# Interface mutations in a minibinder against hypoxia-inducible factor-proline dioxygenase

The starting design was a 63-residue minibinder that lay against the β-strands of hypoxia-inducible factor-proline dioxygenase, meeting them with a strand, a helix and several loops. All structures and binding outcomes described here were computed, and none was measured.

Target sequence: MVACYPGNGTGYVRHVDNPNGDGRCVTCIYYLNKDWDAKVSGGILRIFPEGKAQFADIEPKFDRLLFFWSDRRNPHEVQPAYATRYAITVWYFDADERAKAKEKYLTGEKGVRVELNKPNLVNKDV

Starting binder sequence: QFDVDEYFNFSEFEGVSAVIYDVEDGKMPLLFPDKDIDPEKTKKKLKKLIKKILKYIFKKLNQ

Here is the predicted structure of the unmutated complex.
């Protein structure tokens, strides 16, 4: 569904979408904002890839698809926005991780089921 | 919200932190690719995945 984010000077603090194994593996965002000028309206998504000193700024431009790993590889924030920002967010799930999450705890989140080949990640928290 | 009939394979996305695809001009920046990633080969493989993702999104917009 289309999400509407009000442009009242608020943002979204730095976070990880799936820090605790809820099944989400890829966050996919499709932006709908015609003629967005981030210098005026803000709303930039800043992504801080794990283990890198660098970050990337991504403007919520019309007809832009962004996807990134939902886990602790990608902490990100949304800078304050001063115009209403529209986007479609889809989460793709790892089927095995999602099945385990449903046994333990169900959060009511929505997504598209994804079959991954061997998502055996060695998760070394740093 | 969907458990859906479709399966997506993100294996070609391995080794990259994020991908942007701008539908208007067809540009596809890869963000933070690992050193052993061939960007042009990876972009070619990702095109099929991206078209599938966009087809899914536009299908949902029509519901």
């Amino acid at each position: 569904m289309v999400a509407c984010y009000p442009g009242n000077g608020t943002g979204y603090v730095r976070h990880v979408d799936n820090p605790n194994g809820d099944g989400r593996c890829v966050t996919c965002i499709y932006y709908l904002n015609k003629d967005w000028d981030a210098k005026v309206s803000g709303g930039i998504l800043r992504i801080f890839p794990e283990g890198k000193a660098q970050f990337a700024d991504i403007e919520p431009k019309f007809d832009r698809l962004l996807f990134f790993w939902s886990d602790r590889r990608n902490p990100h924030e949304v800078q304050p926005a001063y115009a209403t920002r529209y986007a479609i967010t889809v989460w793709y799930f790892d089927a095995d991780e999602r099945a385990k999450a449903k046994e333990k705890y169900l959060t009511g989140e929505k997504g598209v089921r994804v079959e991954l080949n061997k998502p055996n990640l060695v998760n070394k928290d740093v | 919200q969907f458990d859906v009939d479709e399966y997506f394979n993100f294996s070609e996305f391995e080794g990259v932190s994020a991908v942007i695809y701008d539908v208007e001009d067809g540009k596809m920046p890869l963000l933070f690719p690992d050193k052993d990633i061939d960007p042009e080969k990876t972009k070619k493989k990702l095109k099929k995945l991206i078209k599938k993702i966009l087809k899914y999104i536009f299908k949902k917009l029509n519901q």

The binder's strand paired with the target through backbone hydrogen bonds, from Val19, Tyr21 and the adjoining Val23 to target Phe67, Leu65 and Asp63. Binder Asp22 formed a salt bridge with target Arg64. Ahead of the strand, binder Phe10 and Phe13 lay against target Val26 and Trp69, while the helix covered target Tyr30, Leu65, Phe67, Ile88 and Val90. All mutations were in the binder.

## 1. F2Y and L61P

Loop residue Phe2 had no stable target contact, and helix residue Leu61 touched target Ile88. Predicted binding was essentially unchanged, so the starting design was retained. Tyr2 reached target Phe93, while Pro61 lost the contact leucine had made. The two effects may have cancelled, or both may have been small.

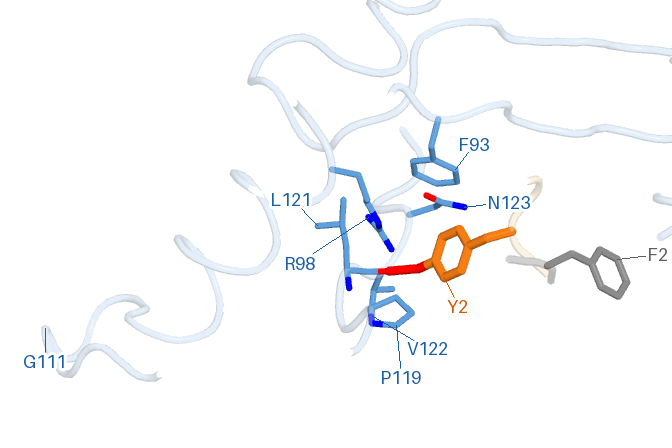
F2Y, with the old side chain in gray, the new one in orange and target residues, including Phe93 and Arg98, in blue. Dashes in these pictures mark polar contacts in a single prediction; only those that persist from model to model count as bonds in the text.

## 2. S17W, I20T, F32T and Y56D

In the strand, the Ser17 backbone bonded to target Asn74, and Ile20 lay against target Ile58 and Arg64. Loop residue Phe32 covered target Pro49, Gln54, Phe55 and Ala56, and helix residue Tyr56 met target Val90. The result was a large predicted loss. The mutant could not be placed reliably, plausibly because three hydrophobic contacts had been handed to smaller, polar side chains.

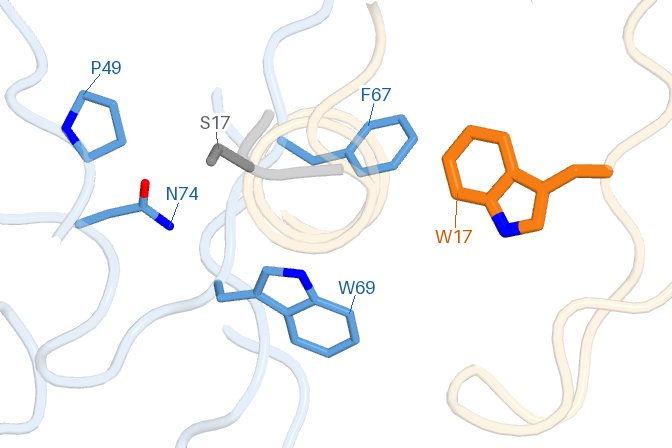
S17W, overlaid on the earlier design's pose, with target Pro49, Phe67, Trp69 and Asn74.

## 3. F10A, S17M, A18F and I57V

Loop residue Phe10 touched target Val26, Trp69 and Tyr92. Ser17 bonded to target Asn74, its strand neighbor Ala18 met target Phe68, and helix residue Ile57 contacted target Tyr30 and Ile88. Together the mutations gave a predicted loss. The binder shifted, and Met17 and Phe18 both reached target Pro49, but Ala10 kept only target Trp69 and Val57 only target Tyr30. Added bulk on the strand apparently did not compensate for packing lost elsewhere.

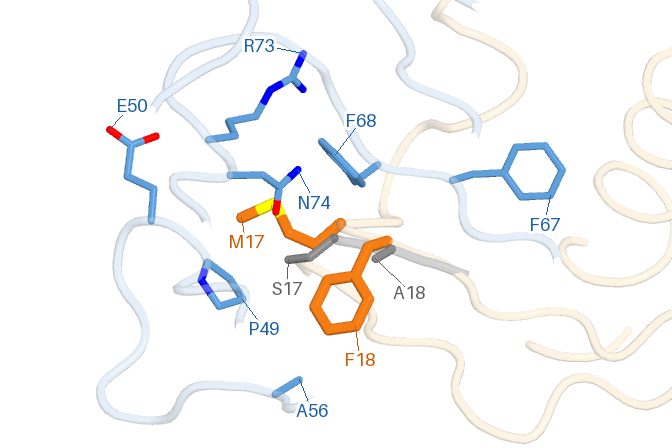
A18F and S17M, with target Pro49, Ala56, Phe68, Arg73 and Asn74.

## 4. F13M and K60I

Loop residue Phe13 rested on target Val26, Phe67, Phe68 and Trp69, whereas Lys60 in the helix had no consistent partner. A predicted gain made this mutant the best design so far. Met13 kept the aromatic contacts but not target Val26, and Ile60 grazed target Val90. Flexible methionine may have fitted the aromatic patch more comfortably, although neither mutation was tested alone.

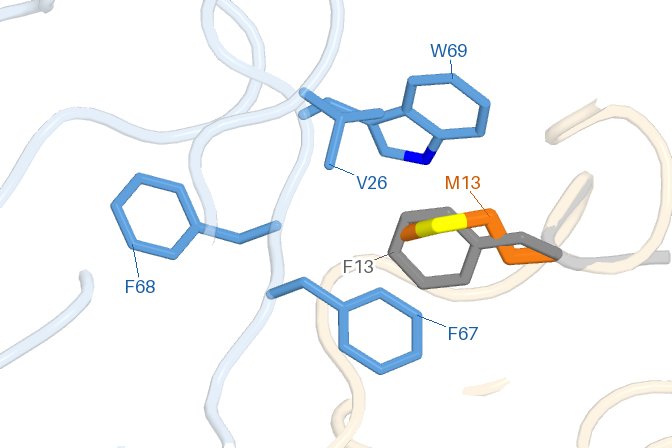
F13M, with target Val26, Phe67, Phe68 and Trp69.

## 5. F10V and I20W

Binder Phe10 spanned target Val26, Trp69 and Tyr92, and binder Ile20 sat on target Ile58 and Arg64. This pair produced a predicted loss. Val10 picked up target Cys25 but no longer reached Tyr92, while Trp20 added target Leu66. As with F10A, removing the ring may have been costly, though tryptophan may also have been too bulky for the strand.

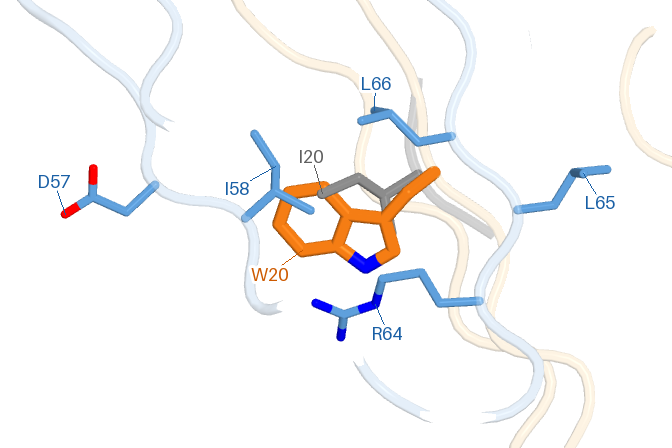
I20W, with target Ile58, Arg64 and Leu66.

## 6. Q1V, Y7L, M13F and E14W

In the N-terminal loop, Gln1 and Glu14 lightly touched target Trp91 and Trp69, respectively. Tyr7 had no stable contact, and Met13 lay on target Phe67, Phe68 and Trp69. A predicted loss followed. The binder moved, with Trp14 occupying target Val26, Phe67 and Trp69 and Phe13 left without a steady partner. Leu7 met target Arg98, and Val1 brushed target Ala3. The tryptophan may have displaced residue 13 from its patch.

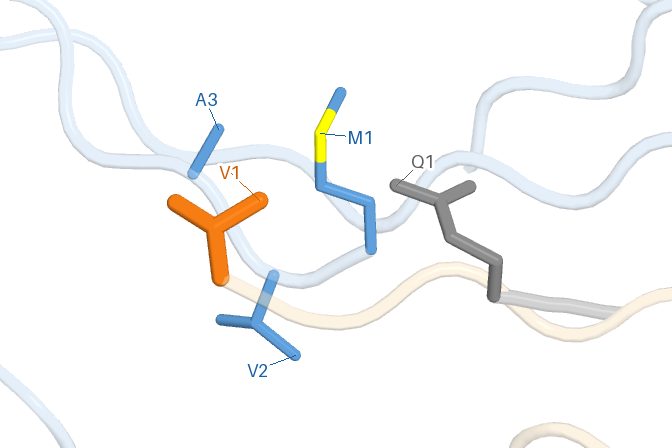
Q1V, with the old binder overlaid on the new pose, beside target Met1, Val2 and Ala3.

## 7. D34E and I50V

Loop residue Asp34 grazed target Lys52, and helix residue Ile50 contacted target Leu65 and Phe67. Neither a gain nor a loss was evident in the prediction, and the mutant was not kept. Glu34 made no lasting contact, Val50 retained only target Phe67, and binder Ile53 gained target Tyr92. Both conservative changes appeared to be tolerated.

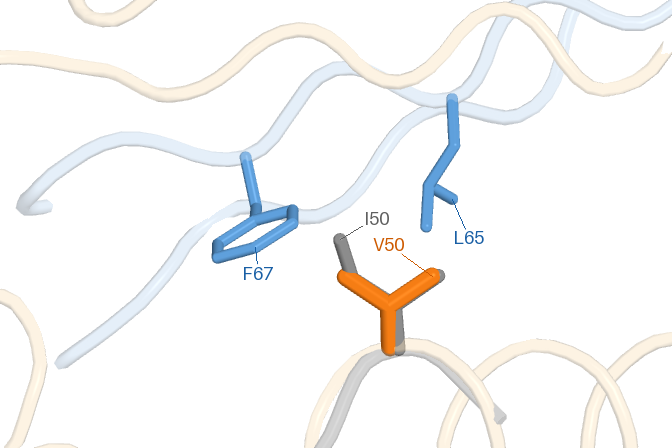
I50V, with target Leu65 and Phe67.

## 8. Q1F, Y7F, Y21F and L31K

Gln1 brushed target Trp91, Tyr7 lacked a steady partner, the Tyr21 backbone paired with target Leu65, and loop residue Leu31 touched target Ile58. The predicted loss was large, and no reliable binding arrangement emerged. Placing a charged lysine against hydrophobic target Ile58 was one possible cause among the four mutations.

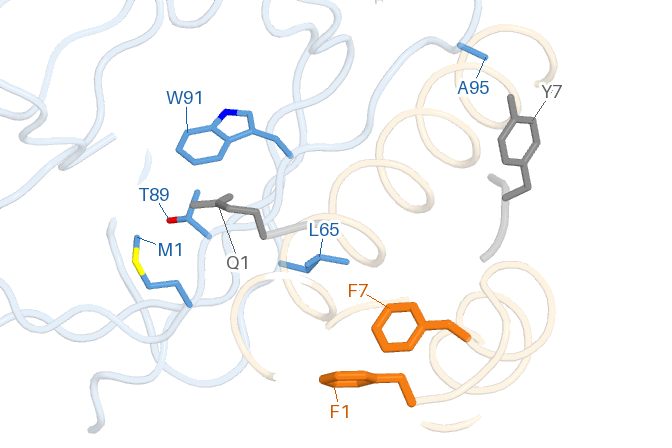
Q1F and Y7F, overlaid on the earlier design's pose, with target Met1, Thr89, Trp91 and Ala95.

## 9. D3Y and M13D

Loop residue Asp3 had no stable contact, while Met13 covered target Phe67, Phe68 and Trp69. The mutant showed a predicted loss. Tyr3 engaged target Arg24, Trp91, Phe93 and Val114, but Asp13 left the aromatic patch and only grazed target Arg73. A carboxylate is costly to bury against aromatic rings, and losing this patch probably outweighed the new contacts.

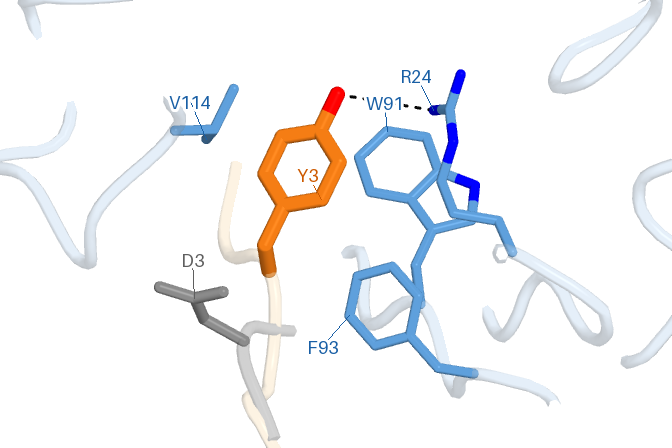
D3Y, with the old binder overlaid on the new pose, among target Arg24, Trp91, Phe93 and Val114.

## 10. D22A, L31F, F32Y and L61K

Asp22 formed the salt bridge to target Arg64, and Leu31 and Leu61 touched target Ile58 and Ile88, respectively. Phe32 lay across target Pro49, Lys52 and Gln54 to Ala56. These mutations brought a large predicted loss and left the binder's position uncertain. Alanine could not form the salt bridge, and the larger loop residues may have fitted poorly.

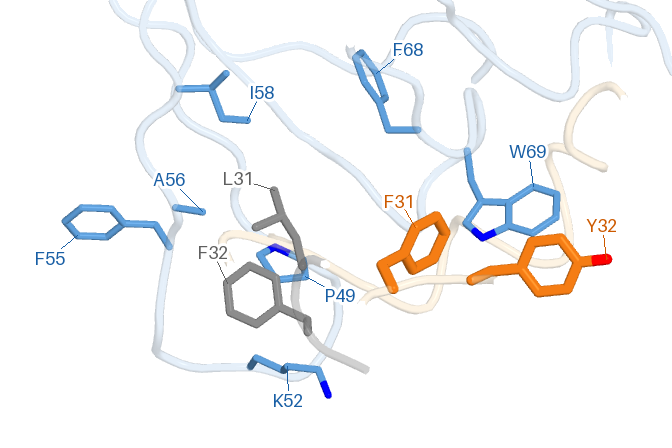
F32Y and L31F, overlaid on the earlier design's pose, with target Pro49, Lys52, Phe55, Ala56 and Ile58.

## 11. V23K and L31Y

Val23 both touched target Asp63 and bonded to its backbone, and Leu31 met target Ile58. The outcome was a large predicted loss. In a shifted pose, Lys23 still touched target Asp63 but without the backbone bond, Tyr31 had no stable contact, and binder Val19 lost its packing against target Phe67. Disturbed strand pairing was a likely contributor, despite the positive charge placed beside an aspartate.

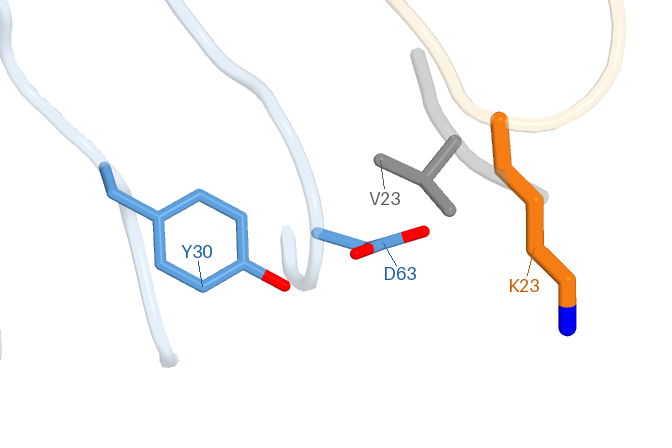
V23K, with target Tyr30 and Asp63.

## 12. F2N and V23I

In the best design so far, Phe2 rested on target Phe93 and Val23 paired with target Asp63. Predicted binding stayed about level, and neither mutation was adopted. Asn2 disengaged, while Ile23 kept the backbone bond and reached target Tyr30, which binder Leu54 no longer touched. Unlike lysine, a β-branched hydrophobic residue seemed compatible with pairing at position 23.

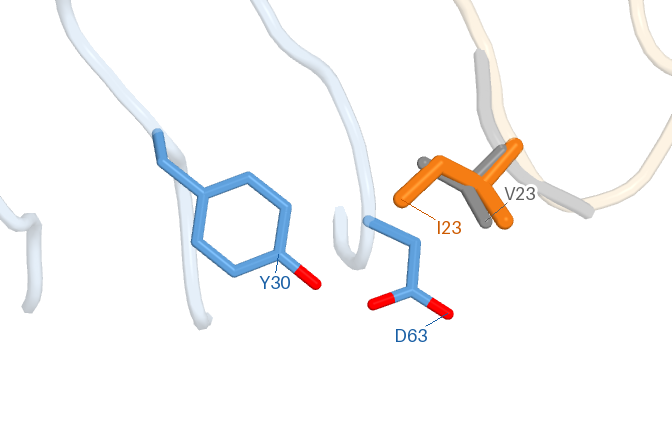
V23I, with target Tyr30 and Asp63.

## 13. D3Y, A18G, E24Q and I50V

Asp3 had no steady partner, Ala18 touched target Phe68, and Ile50 met target Leu65 and Phe67. Loop residue Glu24 lay against target Asp63, bringing two negative charges together. The combination yielded a predicted gain and became the best design so far.

Gln24 hydrogen-bonded to target Asp63, and binder Ser17 gained a backbone bond with target Trp69. Tyr3 lightly touched target Trp91 and Leu116, Gly18 grazed target Phe67 and Phe68, and Val50 kept target Phe67. Relief of charge repulsion and longer strand pairing were plausible reasons, but no mutation was isolated.

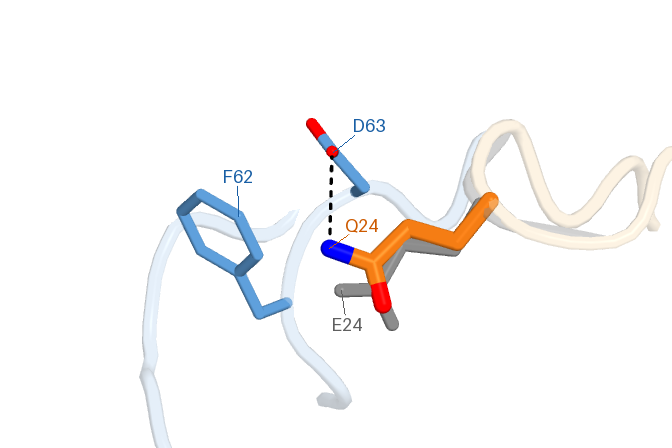
E24Q, with target Phe62 and Asp63.

## 14. Y3M, V16R, D22Y and Y56M

Tyr3 brushed target Trp91 and Leu116, and the backbone of loop residue Val16 bonded to target Trp69. Asp22 paired with target Arg64, and Tyr56 touched target Val90. A large predicted loss resulted, with no dependable placement of the binder. Removal of the salt bridge, shared with mutant 10, may have contributed.

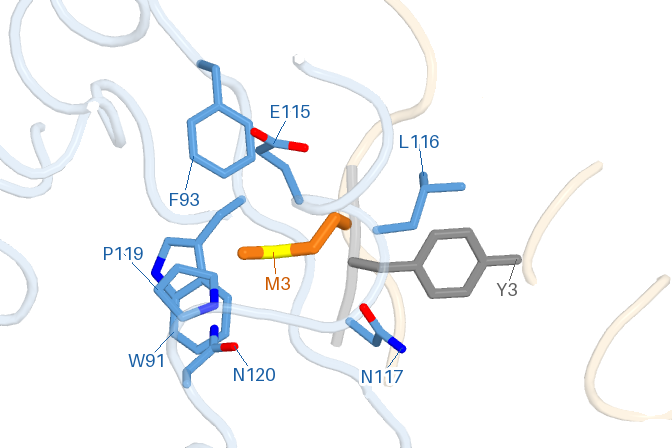
Y3M, with target Trp91, Phe93 and Leu116.

## 15. I20V and Y21R

Within the strand, Ile20 contacted target Ile58 and Arg64, and Tyr21 bonded to the backbone of target Leu65. Changing both caused a large predicted loss and an uncertain pose. The contacts did not readily explain this, since valine resembles isoleucine and arginine can make the same backbone bond. Tyr21 may have helped support the binder's own fold.

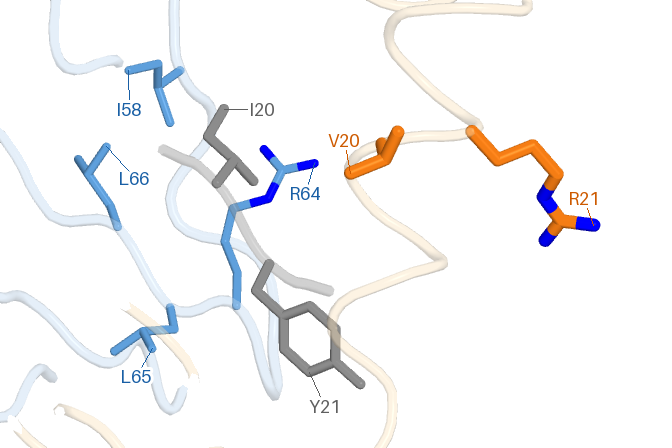
I20V and Y21R, overlaid on the earlier design's pose, with target Ile58, Arg64, Leu65 and Leu66.

## 16. V4S and F8I

Loop residues Val4 and Phe8 both touched target Tyr92, and Val4 also met target Val90. The mutant gave a predicted gain and was carried forward as the best design so far. Both new residues stayed on target Tyr92, and Ser4 exchanged the Val90 contact for a backbone bond with target Trp91. The smaller side chains may have let the N-terminal segment settle along the target strand.

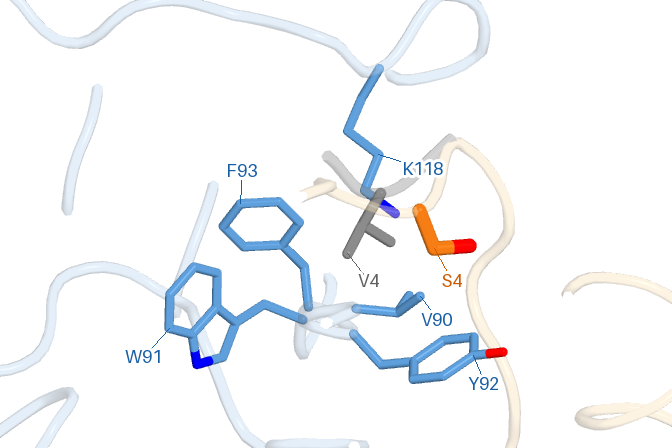
V4S, with target Val90, Trp91, Tyr92 and Phe93.

## 17. F2L, Y7F, D22A and L31F

Phe2 now lay against target Met1, Ile88 and Val90, with backbone bonds to target Thr89 and Trp91. Tyr7 touched target Phe93, Asp94 and Ala95, while Asp22 and Leu31 still met target Arg64 and Ile58, respectively. The mutant suffered a large predicted loss and could not be positioned with confidence. It shared D22A and L31F with mutant 10, which cast suspicion on that pair without separating the two.

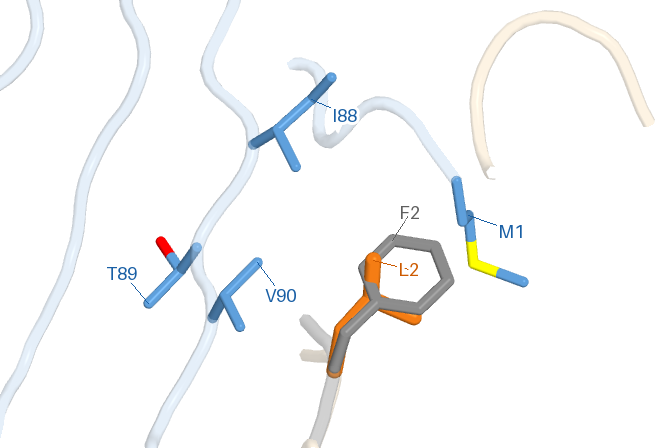
F2L, with target Met1, Ile88, Thr89 and Val90.

## Final design and target preferences

Mutant 16 was the best overall, with a large predicted gain over the start and a confidently modelled interface. It carried D3Y, V4S, F8I, F13M, A18G, E24Q, I50V and K60I.

Final binder sequence: QFYSDEYINFSEMEGVSGVIYDVQDGKMPLLFPDKDIDPEKTKKKLKKLVKKILKYIFKILNQ

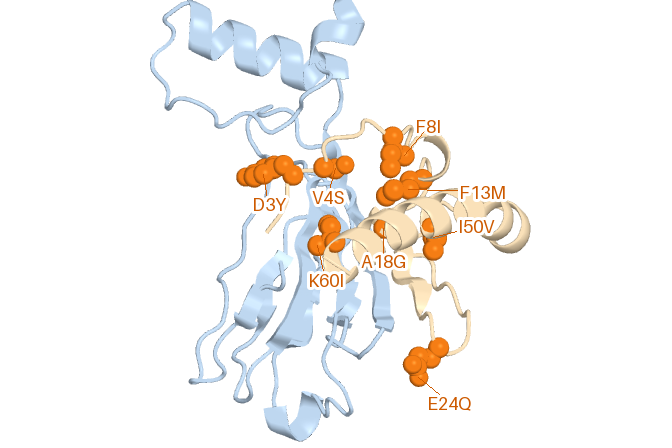
The final complex, with the target in pale blue, the binder in pale orange and side chains that differ from the start as orange spheres.

The predictions favored backbone pairing at two sites: binder residues 17 to 23 along target Trp69 to Asp63, and binder Phe2 and Ser4 along target Thr89 and Trp91. Around the first, they favored isoleucine at binder position 20 and leucine at 31 against target Ile58, aspartate at 22 for target Arg64, a β-branched hydrophobic residue at 23, and neutral glutamine at 24 beside target Asp63.

Hydrophobic packing completed the favored interface. Binder Phe10 and Met13 covered the patch around target Trp69, binder Phe32 lay on target Pro49 and Phe55, and nonpolar helix residues at 50, 53, 54, 57 and 58 covered target Tyr30, Leu65 and Phe67.

The predictions argued against shrinking binder residue 10, placing a negative charge at 13 or 24, or adding bulk that shifted the pose. Every mutant that altered binder Ile20, Asp22 or Leu31 showed a predicted loss. Although those mutations always came with others, the predictions favored leaving these three residues intact.